# A nanobody against a Nocardioidaceae carrier domain

One serine marks out this site, at the head of a helix, where carrier domains typically bear their phosphopantetheine arm. The target is a carrier domain-containing protein from Nocardioidaceae, and the binder is a nanobody. Every structure and binding verdict here comes from computation, with nothing measured.

Target: MTIDTTEATLDRVGEAITDVIGPDHSAGTLTADTLLFGSLPELDSLALVELITVLEDRFGFEMDEDDINAEVFESVGSLAEYVGAQLG

Starting nanobody: EVQLQASGGGLVQAGGSLRLSCAASRSILGVISGGWYRQAPGKQRELVASIGILGKTTYPDSVKGRFAISRDNAENTVYLQMNSLKPEDTAVYYCNTRTIEGEEFWGQGTQVTVSS

Predicted starting complex, target first:
């Protein structure tokens, strides 16, 4: 059973990524399947901190450092799923 | 091959201070934590300090209050400020870096010797 990710949350997470790394990023059109650390070399440690800050601000949650891991940050989709779960 | 460069070690009198630095030879993507470990002759390597990318720090009781780890995410450099040094702090100090994908990188170590 998979947790459904709303299209609005996916779109907003994609917008946050684009705002942090710029519109000319390497991955082209972001989809739920886009790998964050496989397709986005622009997402370095500083960009990762900025992205987390942007997500916390835009979605109104505080990220636990223990959740900064390969499962949550695997793809745009997995990150959107995580963010959606924080809003409950 | 990526290597971490640890520096700042040396000989210091008891009660003195040293500041260690750890920098990567190239950019490492996805870094989520940095740490310092030490190993004295005949002992196992032990954690001295760790810091996550959001600033969470961890220290064992043996150094808490005397050592401070910090991180410059823009420079991708990790520092260890060591104050109130004791002869028992004498060891080779190693830094490490961990990535979100589970990779670990280690420095070669820098000798810290605290004389009485």
């Amino acid at each position: 059973m998979t947790i459904d990710t709303t299209e609005a949350t996916l779109d907003r997470v994609g917008e946050a990524i684009t705002d942090v790394i710029g519109p000319d990023h390497s991955a082209g059109t972001l989809t739920a399947d886009t790998l964050l650390f496989g397709s986005l070399p622009e997402l370095d440690s500083l960009a990762l901190v900025e992205l987390i800050t942007v997500l916390e601000d835009r979605f109104g949650f505080e990220m636990d450092e223990d959740d900064i891991n390969a499962e949550v940050f695997e793809s745009v989709g997995s990150l959107a799923e995580y963010v959606g779960a924080q809003l409950g | 091959e990526v290597q971490l460069q640890a520096s700042g070690g040396g000989l210091v009198q008891a009660g003195g201070s040293l500041r260690l630095s750890c920098a990567a030879s190239r950019s490492i993507l996805g870094v989520i934590s940095g740490g310092w470990y030490r190993q004295a002759p005949g002992k196992q390597r032990e954690l001295v300090a760790s810091i996550g990318i959001l600033g969470k720090t961890t220290y064992p009781d043996s150094v808490k209050g005397r050592f401070a780890i910090s991180r410059d995410n823009a420079e991708n450099t990790v520092y260890l400020q060591m104050n109130s040094l004791k002869p028992e702090d004498t060891a080779v100090y190693y830094c490490n870096t961990r990535t979100i994908e589970g990779e670990e990188f280690w420095g070669q170590g820098t000798q810290v010797t605290v004389s009485s």

Numbering runs sequentially along each chain, without an antibody scheme. At the outset, CDR1 lies by the target's Asp44 and Ser45. CDR2 hydrogen-bonds through the backbone with Glu65 and covers Leu48, Val49, Ile52 and Ile68, while CDR3 rests on Phe37, Ile68, Asn69 and Phe73. Each round edits the parent sequence, the best design so far.

## CDR loops along the hydrophobic patch

Q: Do I28Y, G55R, I100N and E101D, spread over all three CDRs, impair binding?

A: Yes, predicted binding is impaired, and no reliable pose emerges. The binder's Ile100 lies against the target's Phe37 and Phe73, which should suit polar asparagine poorly. Yet Gly55, backbone-bonded to the target's Glu65, changes too, as do two peripheral residues, so the blame cannot be assigned.

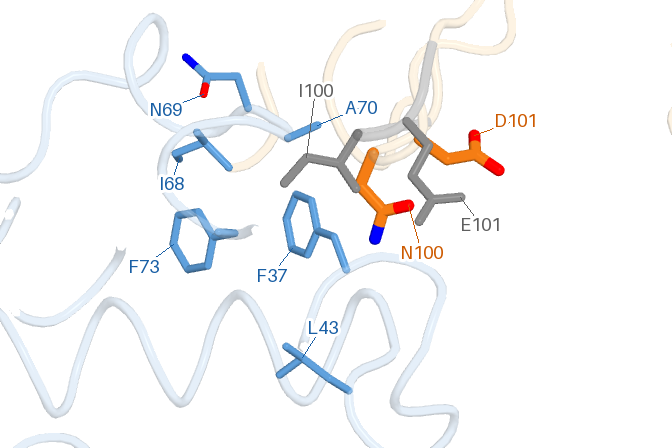
I100N and E101D near the target's Phe37, Ile68 and Phe73, with old side chains gray, new ones orange and target residues blue. Each close-up shows one of several predicted models, with close polar atoms joined by dashes; only those that persist from model to model count as bonds in the text.

Q: Is L54F, in CDR2, a favourable change?

A: No, it is predicted to be strongly unfavourable. The binder's Leu54 nestles against the target's Ile52, Glu65 and Ile68; with phenylalanine, the model cannot place the binder confidently. A broad, rigid ring probably fits this space badly.

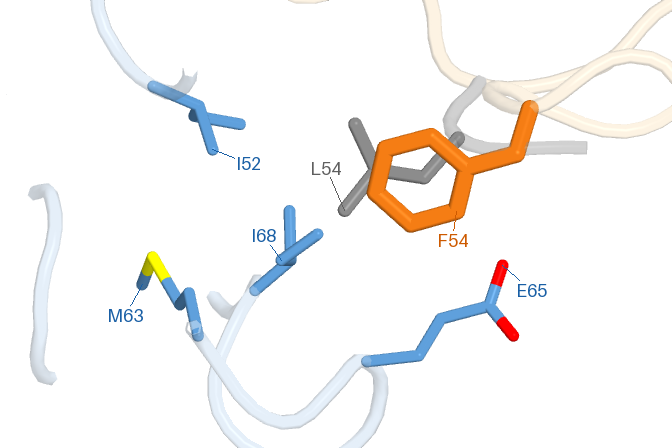
L54F with the target's Ile52, Glu65 and Ile68.

Q: After K56R in CDR2, does the binder bind more or less avidly?

A: Apparently neither; predicted binding looks unchanged. Arginine keeps lysine's packing and backbone bond with the target's Glu65 and adds a salt bridge to its Asp64. Perhaps water competes too well for those charges. Lys56 stays.

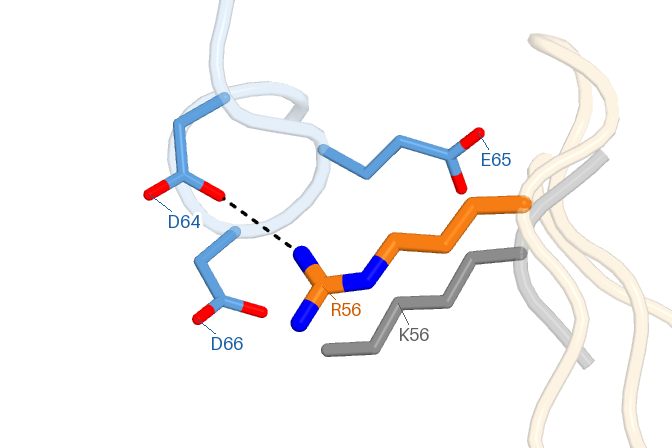
K56R with the target's Asp64 and Glu65.

## CDR1 and the loop before the target's Ser45

Q: Is the CDR1 pair L29Y and G30R affinity-enhancing, affinity-reducing or neutral?

A: Affinity-enhancing, by prediction, and both enter the parent sequence. Tyr29 keeps leucine's contact with the target's Asp44 and adds packing and a hydrogen bond to the backbone of Pro41. Where glycine only grazed the target, Arg30 bonds to the backbone of Phe37, Leu40 and Leu43, lies against Phe37 and Asp44, and makes a backbone bond with Ser45. Exposed loop carbonyls suit such donors, though neither edit is tested alone.

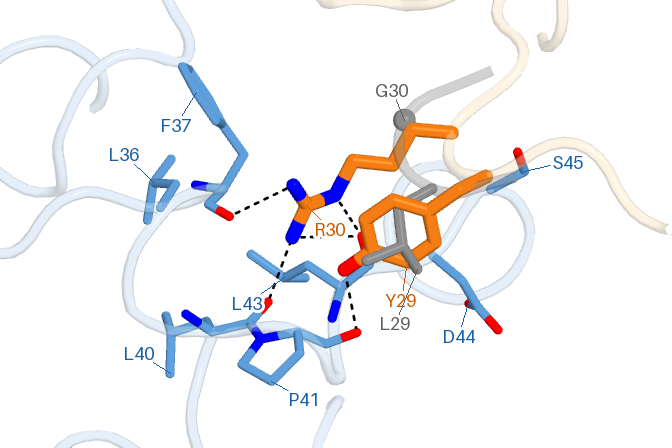
G30R and L29Y with the target's Phe37, Leu40, Pro41 and Leu43.

Q: Are R30H, I53T, L54E and I100F, across the three CDRs, a help, a hindrance or neither?

A: A major hindrance in the prediction, leaving no trustworthy pose. Histidine lacks arginine's reach into the target loop, threonine and glutamate bring polarity to the target's Val49, Ile52 and Ile68, and position 100 grows bulkier. Any of these could matter.

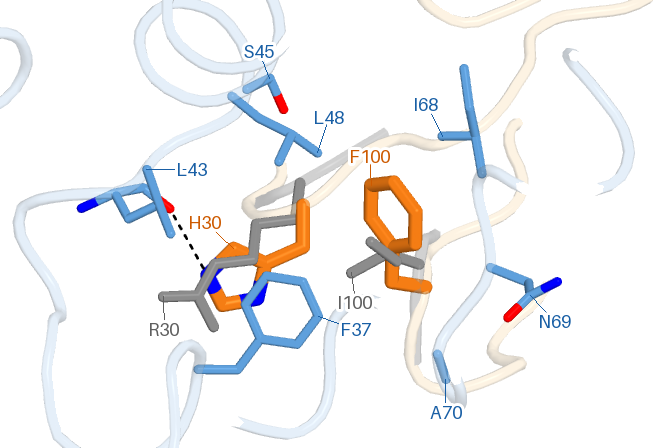
I100F and R30H near the target's Phe37, Leu43 and Ile68.

Q: How do Y29H and R30Y in CDR1, with I53Q and K56H in CDR2, rate?

A: They hurt predicted binding badly, and the pose becomes uncertain. Both side chains that bond to the target loop are replaced, along with neighbours of the target's Ile68 and Glu65. Disturbing both regions at once is plausibly too much.

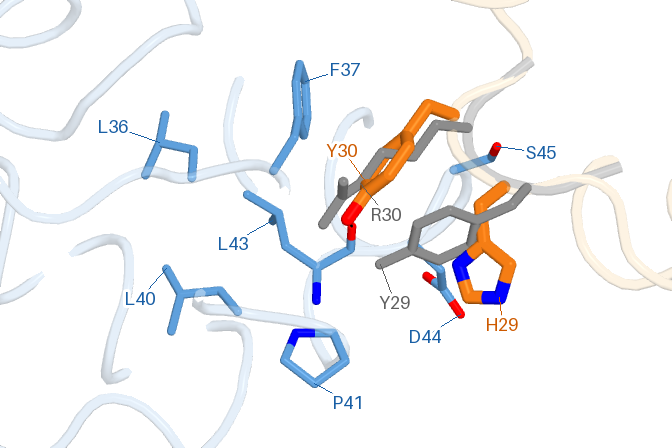
R30Y and Y29H near the target's Phe37, Pro41 and Asp44.

## CDR3 beside the target's Phe37

Q: Does E101F impair binding?

A: Yes, modelled binding suffers. Phenylalanine settles against the target's Phe37, which glutamate only brushed, but CDR1 rearranges. The binder's Arg30 leaves Phe37, and Tyr29 loses its Pro41 bond and Asp44 packing. New CDR1 contacts with the target's Leu46 and an Arg30 salt bridge to Asp44 apparently fail to compensate.

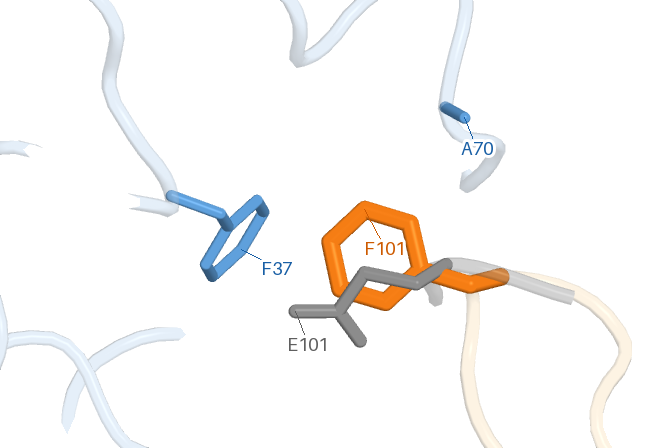
E101F with the target's Phe37 and Ala70.

Q: Is I100Y a favourable change?

A: No, the prediction is sharply unfavourable, with no dependable pose. The binder's Ile100 fits against the target's Ile68, Asn69 and Phe73. Tyrosine's ring and hydroxyl seem ill suited to a space that takes a compact hydrocarbon.

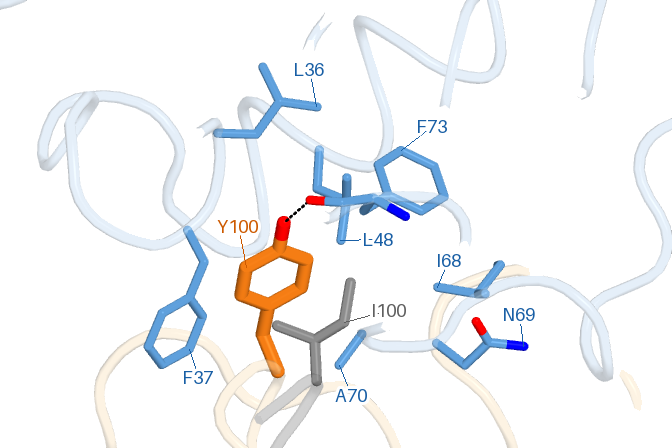
I100Y near the target's Ile68, Asn69 and Phe73.

## The target's loop and helix faces

Q: After Y29S and R30M in CDR1, with I53V and L54I in CDR2, is binding more or less avid?

A: Less avid, the model suggests. Ser29 bonds to the backbone of the target's Leu43 instead of Pro41. Met30 trades arginine's hydrogen bonds for packing on Phe37, Leu43, Leu48 and Phe73. Val53 shifts from the target's Val49 to Leu48, while Ile54 keeps leucine's contacts. The lost loop bonds are a likely cost.

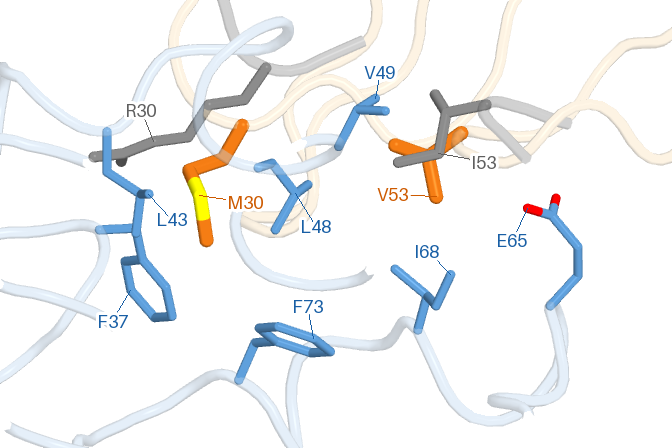
R30M and I53V with the target's Phe37, Leu48 and Ile68.

Q: How should R30H with L54F be classified?

A: As strongly affinity-reducing in the model, which finds no convincing pose. L54F already does this alone, so we learn little about histidine replacing arginine at the target loop.

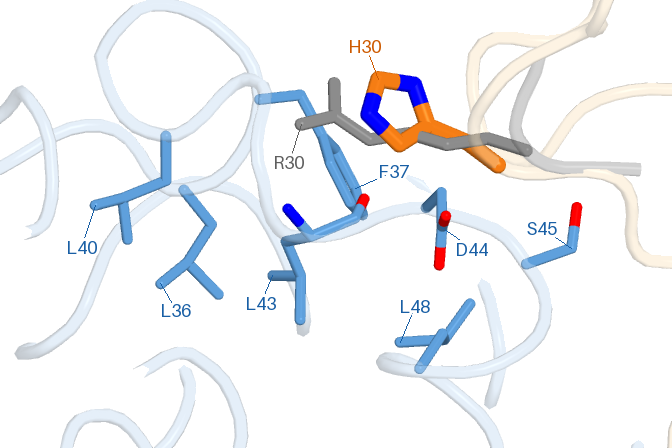
R30H near the target's Phe37, Leu40 and Leu43.

Q: What is the verdict on G52E in CDR2 with I100Y in CDR3?

A: A predicted hindrance, again without a secure pose. Glutamate replaces a glycine that skims the target's Glu65, which could bring like charges together, but I100Y by itself is enough to unsettle the complex.

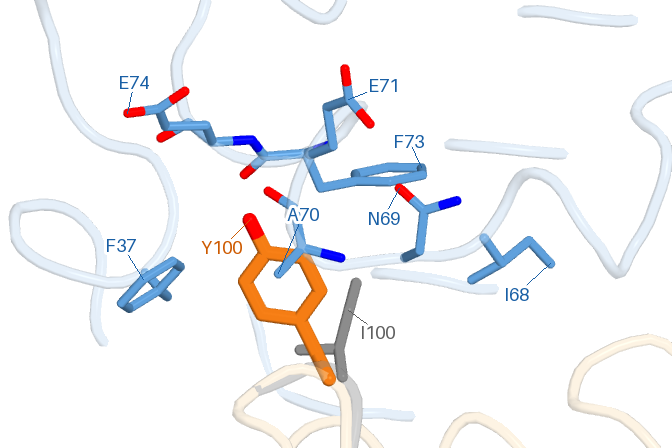
I100Y near the target's Phe37, Ile68 and Phe73, with the variant laid onto the earlier design's pose.

Q: Does L54I alone help, hurt or come out neutral?

A: It is neutral by prediction. Isoleucine preserves the packing on the target's Ile52, Glu65 and Ile68, and the backbone bond to Glu65. An aliphatic side chain of this size seems sufficient. Leu54 stays.

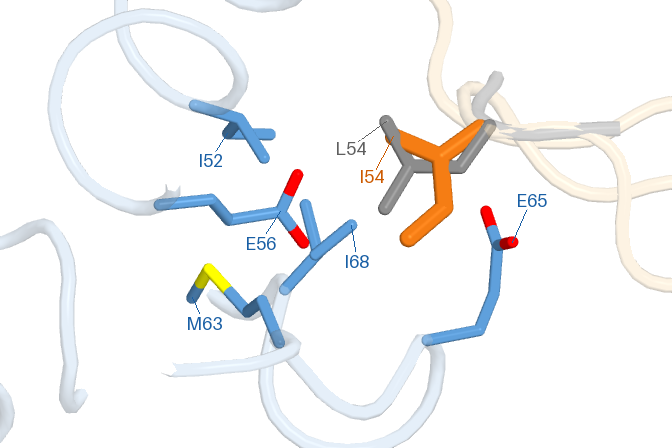
L54I with the target's Ile52, Glu65 and Ile68.

Q: Do R30I in CDR1 and I53T, L54D and G55T in CDR2 impair binding?

A: Yes, severely in the prediction, and no firm pose remains. Isoleucine cannot supply arginine's side-chain bonds to the target loop, while the CDR2 tip turns polar against the target's Val49, Ile52 and Ile68. Their separate effects are unknown.

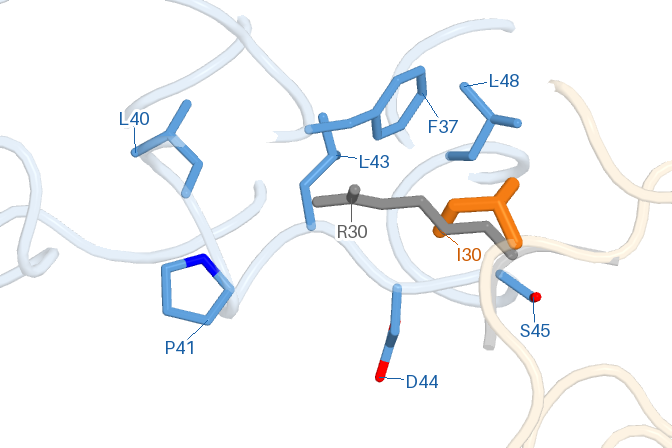
R30I near the target's Phe37, Leu40 and Leu43.

## The target's Ser45 and the interface rim

Q: Is V31A, in CDR1, a favourable change?

A: Yes, it is predicted to be highly favourable, and it joins the parent sequence. Alanine makes the same backbone bond with the target's Ser45 as valine, so the contacts do not explain the gain. A smaller side chain may let CDR1 sit more comfortably.

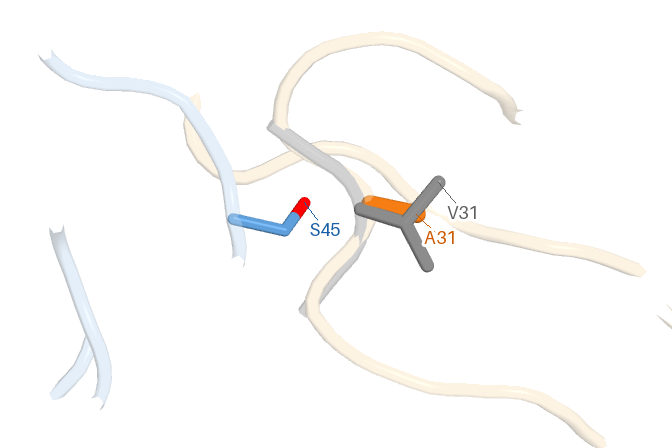
V31A with the target's Ser45.

Q: After R30L, I32T and G34D in CDR1, with E101F in CDR3, is binding more or less avid?

A: Less avid, according to the model. Leu30 still touches the target's Phe37 and Asp44 but lacks arginine's bonds to the loop, and Tyr29 loses its bond to Pro41. Thr32 loosens contact with the target's Ile68, Asp34 makes no lasting contact, and Phe101 meets Phe37 as glutamate now does. The weakened loop grip is again a suspect.

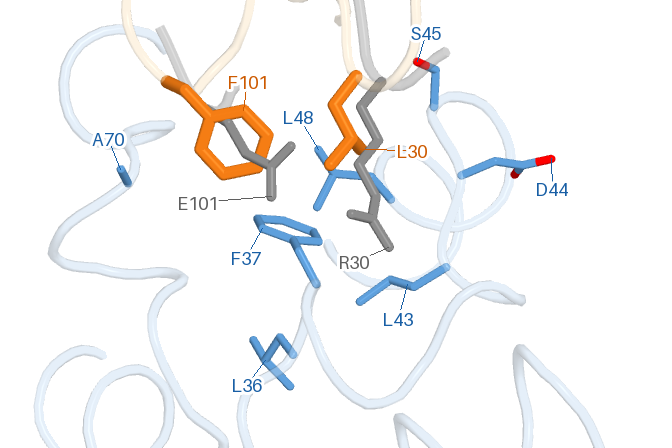
R30L and E101F with the target's Phe37, Leu43 and Asp44.

Q: How should S33R and G34D in CDR1, with R98E and E101F in CDR3, be classified?

A: As affinity-enhancing in the prediction, and all four pass into the parent sequence. Phe101 extends the contact with the target's Phe37 to Ala70. Arg33 just reaches the target's Glu65, Asp34 and Glu98 have no stable partner, and Ile32 eases off Ile68. E101F alone hurt an earlier parent sequence, so no single edit earns the credit.

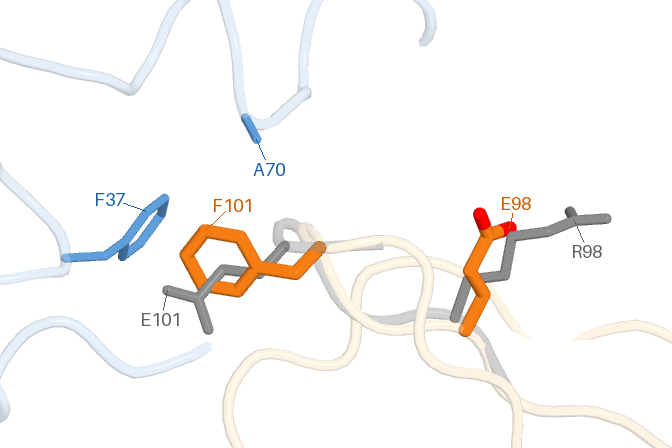
E101F and R98E, with the target's Phe37 and Ala70.

Q: Are I32V in CDR1 and I53D in CDR2 a help, a hindrance or neither?

A: A large predicted hindrance, with no credible pose. The binder's Ile32 is marginal by now, whereas Ile53 covers the target's Val49 and Ile68. Burying aspartate's charge there is the likelier cause.

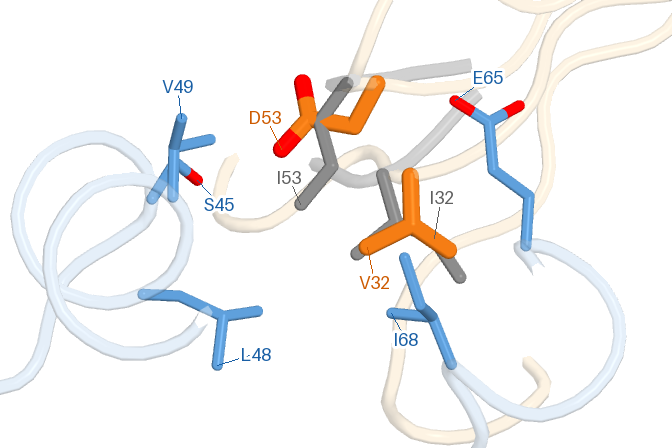
I53D and I32V near the target's Leu48, Val49 and Ile68.

## What this target wants

The best design carries L29Y, G30R, V31A, S33R, G34D, R98E and E101F. Its modelled interface is confident, and its predicted binding is far better than at the start.

Final nanobody: EVQLQASGGGLVQAGGSLRLSCAASRSIYRAIRDGWYRQAPGKQRELVASIGILGKTTYPDSVKGRFAISRDNAENTVYLQMNSLKPEDTAVYYCNTETIFGEEFWGQGTQVTVSS

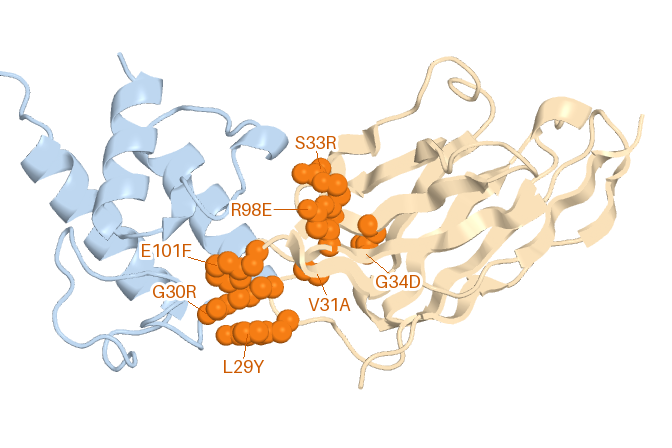
The final complex, target pale blue and binder pale orange, with side chains that differ from the start as orange spheres.

In CDR1, the predictions favor hydrogen-bond donors, Tyr29 and Arg30, for the backbone of the target's loop from Phe37 to Leu43, then a small Ala31 beside its Ser45. In CDR2, they favor aliphatic side chains at 53 and 54 over the target's Val49, Ile52 and Ile68, with the backbone bonds from positions 53 to 56 to its Glu65 preserved. Leucine or isoleucine serves at 54, and lysine or arginine at 56. In CDR3, they favor Ile100 against the target's Phe37, Ile68 and Phe73; Phe101 is supported only alongside the other final edits.

The predictions argue against aromatic rings at 54 or 100. Less certainly, since these edits come in groups, they also discourage replacing Arg30 or putting polar side chains at 53 and 54.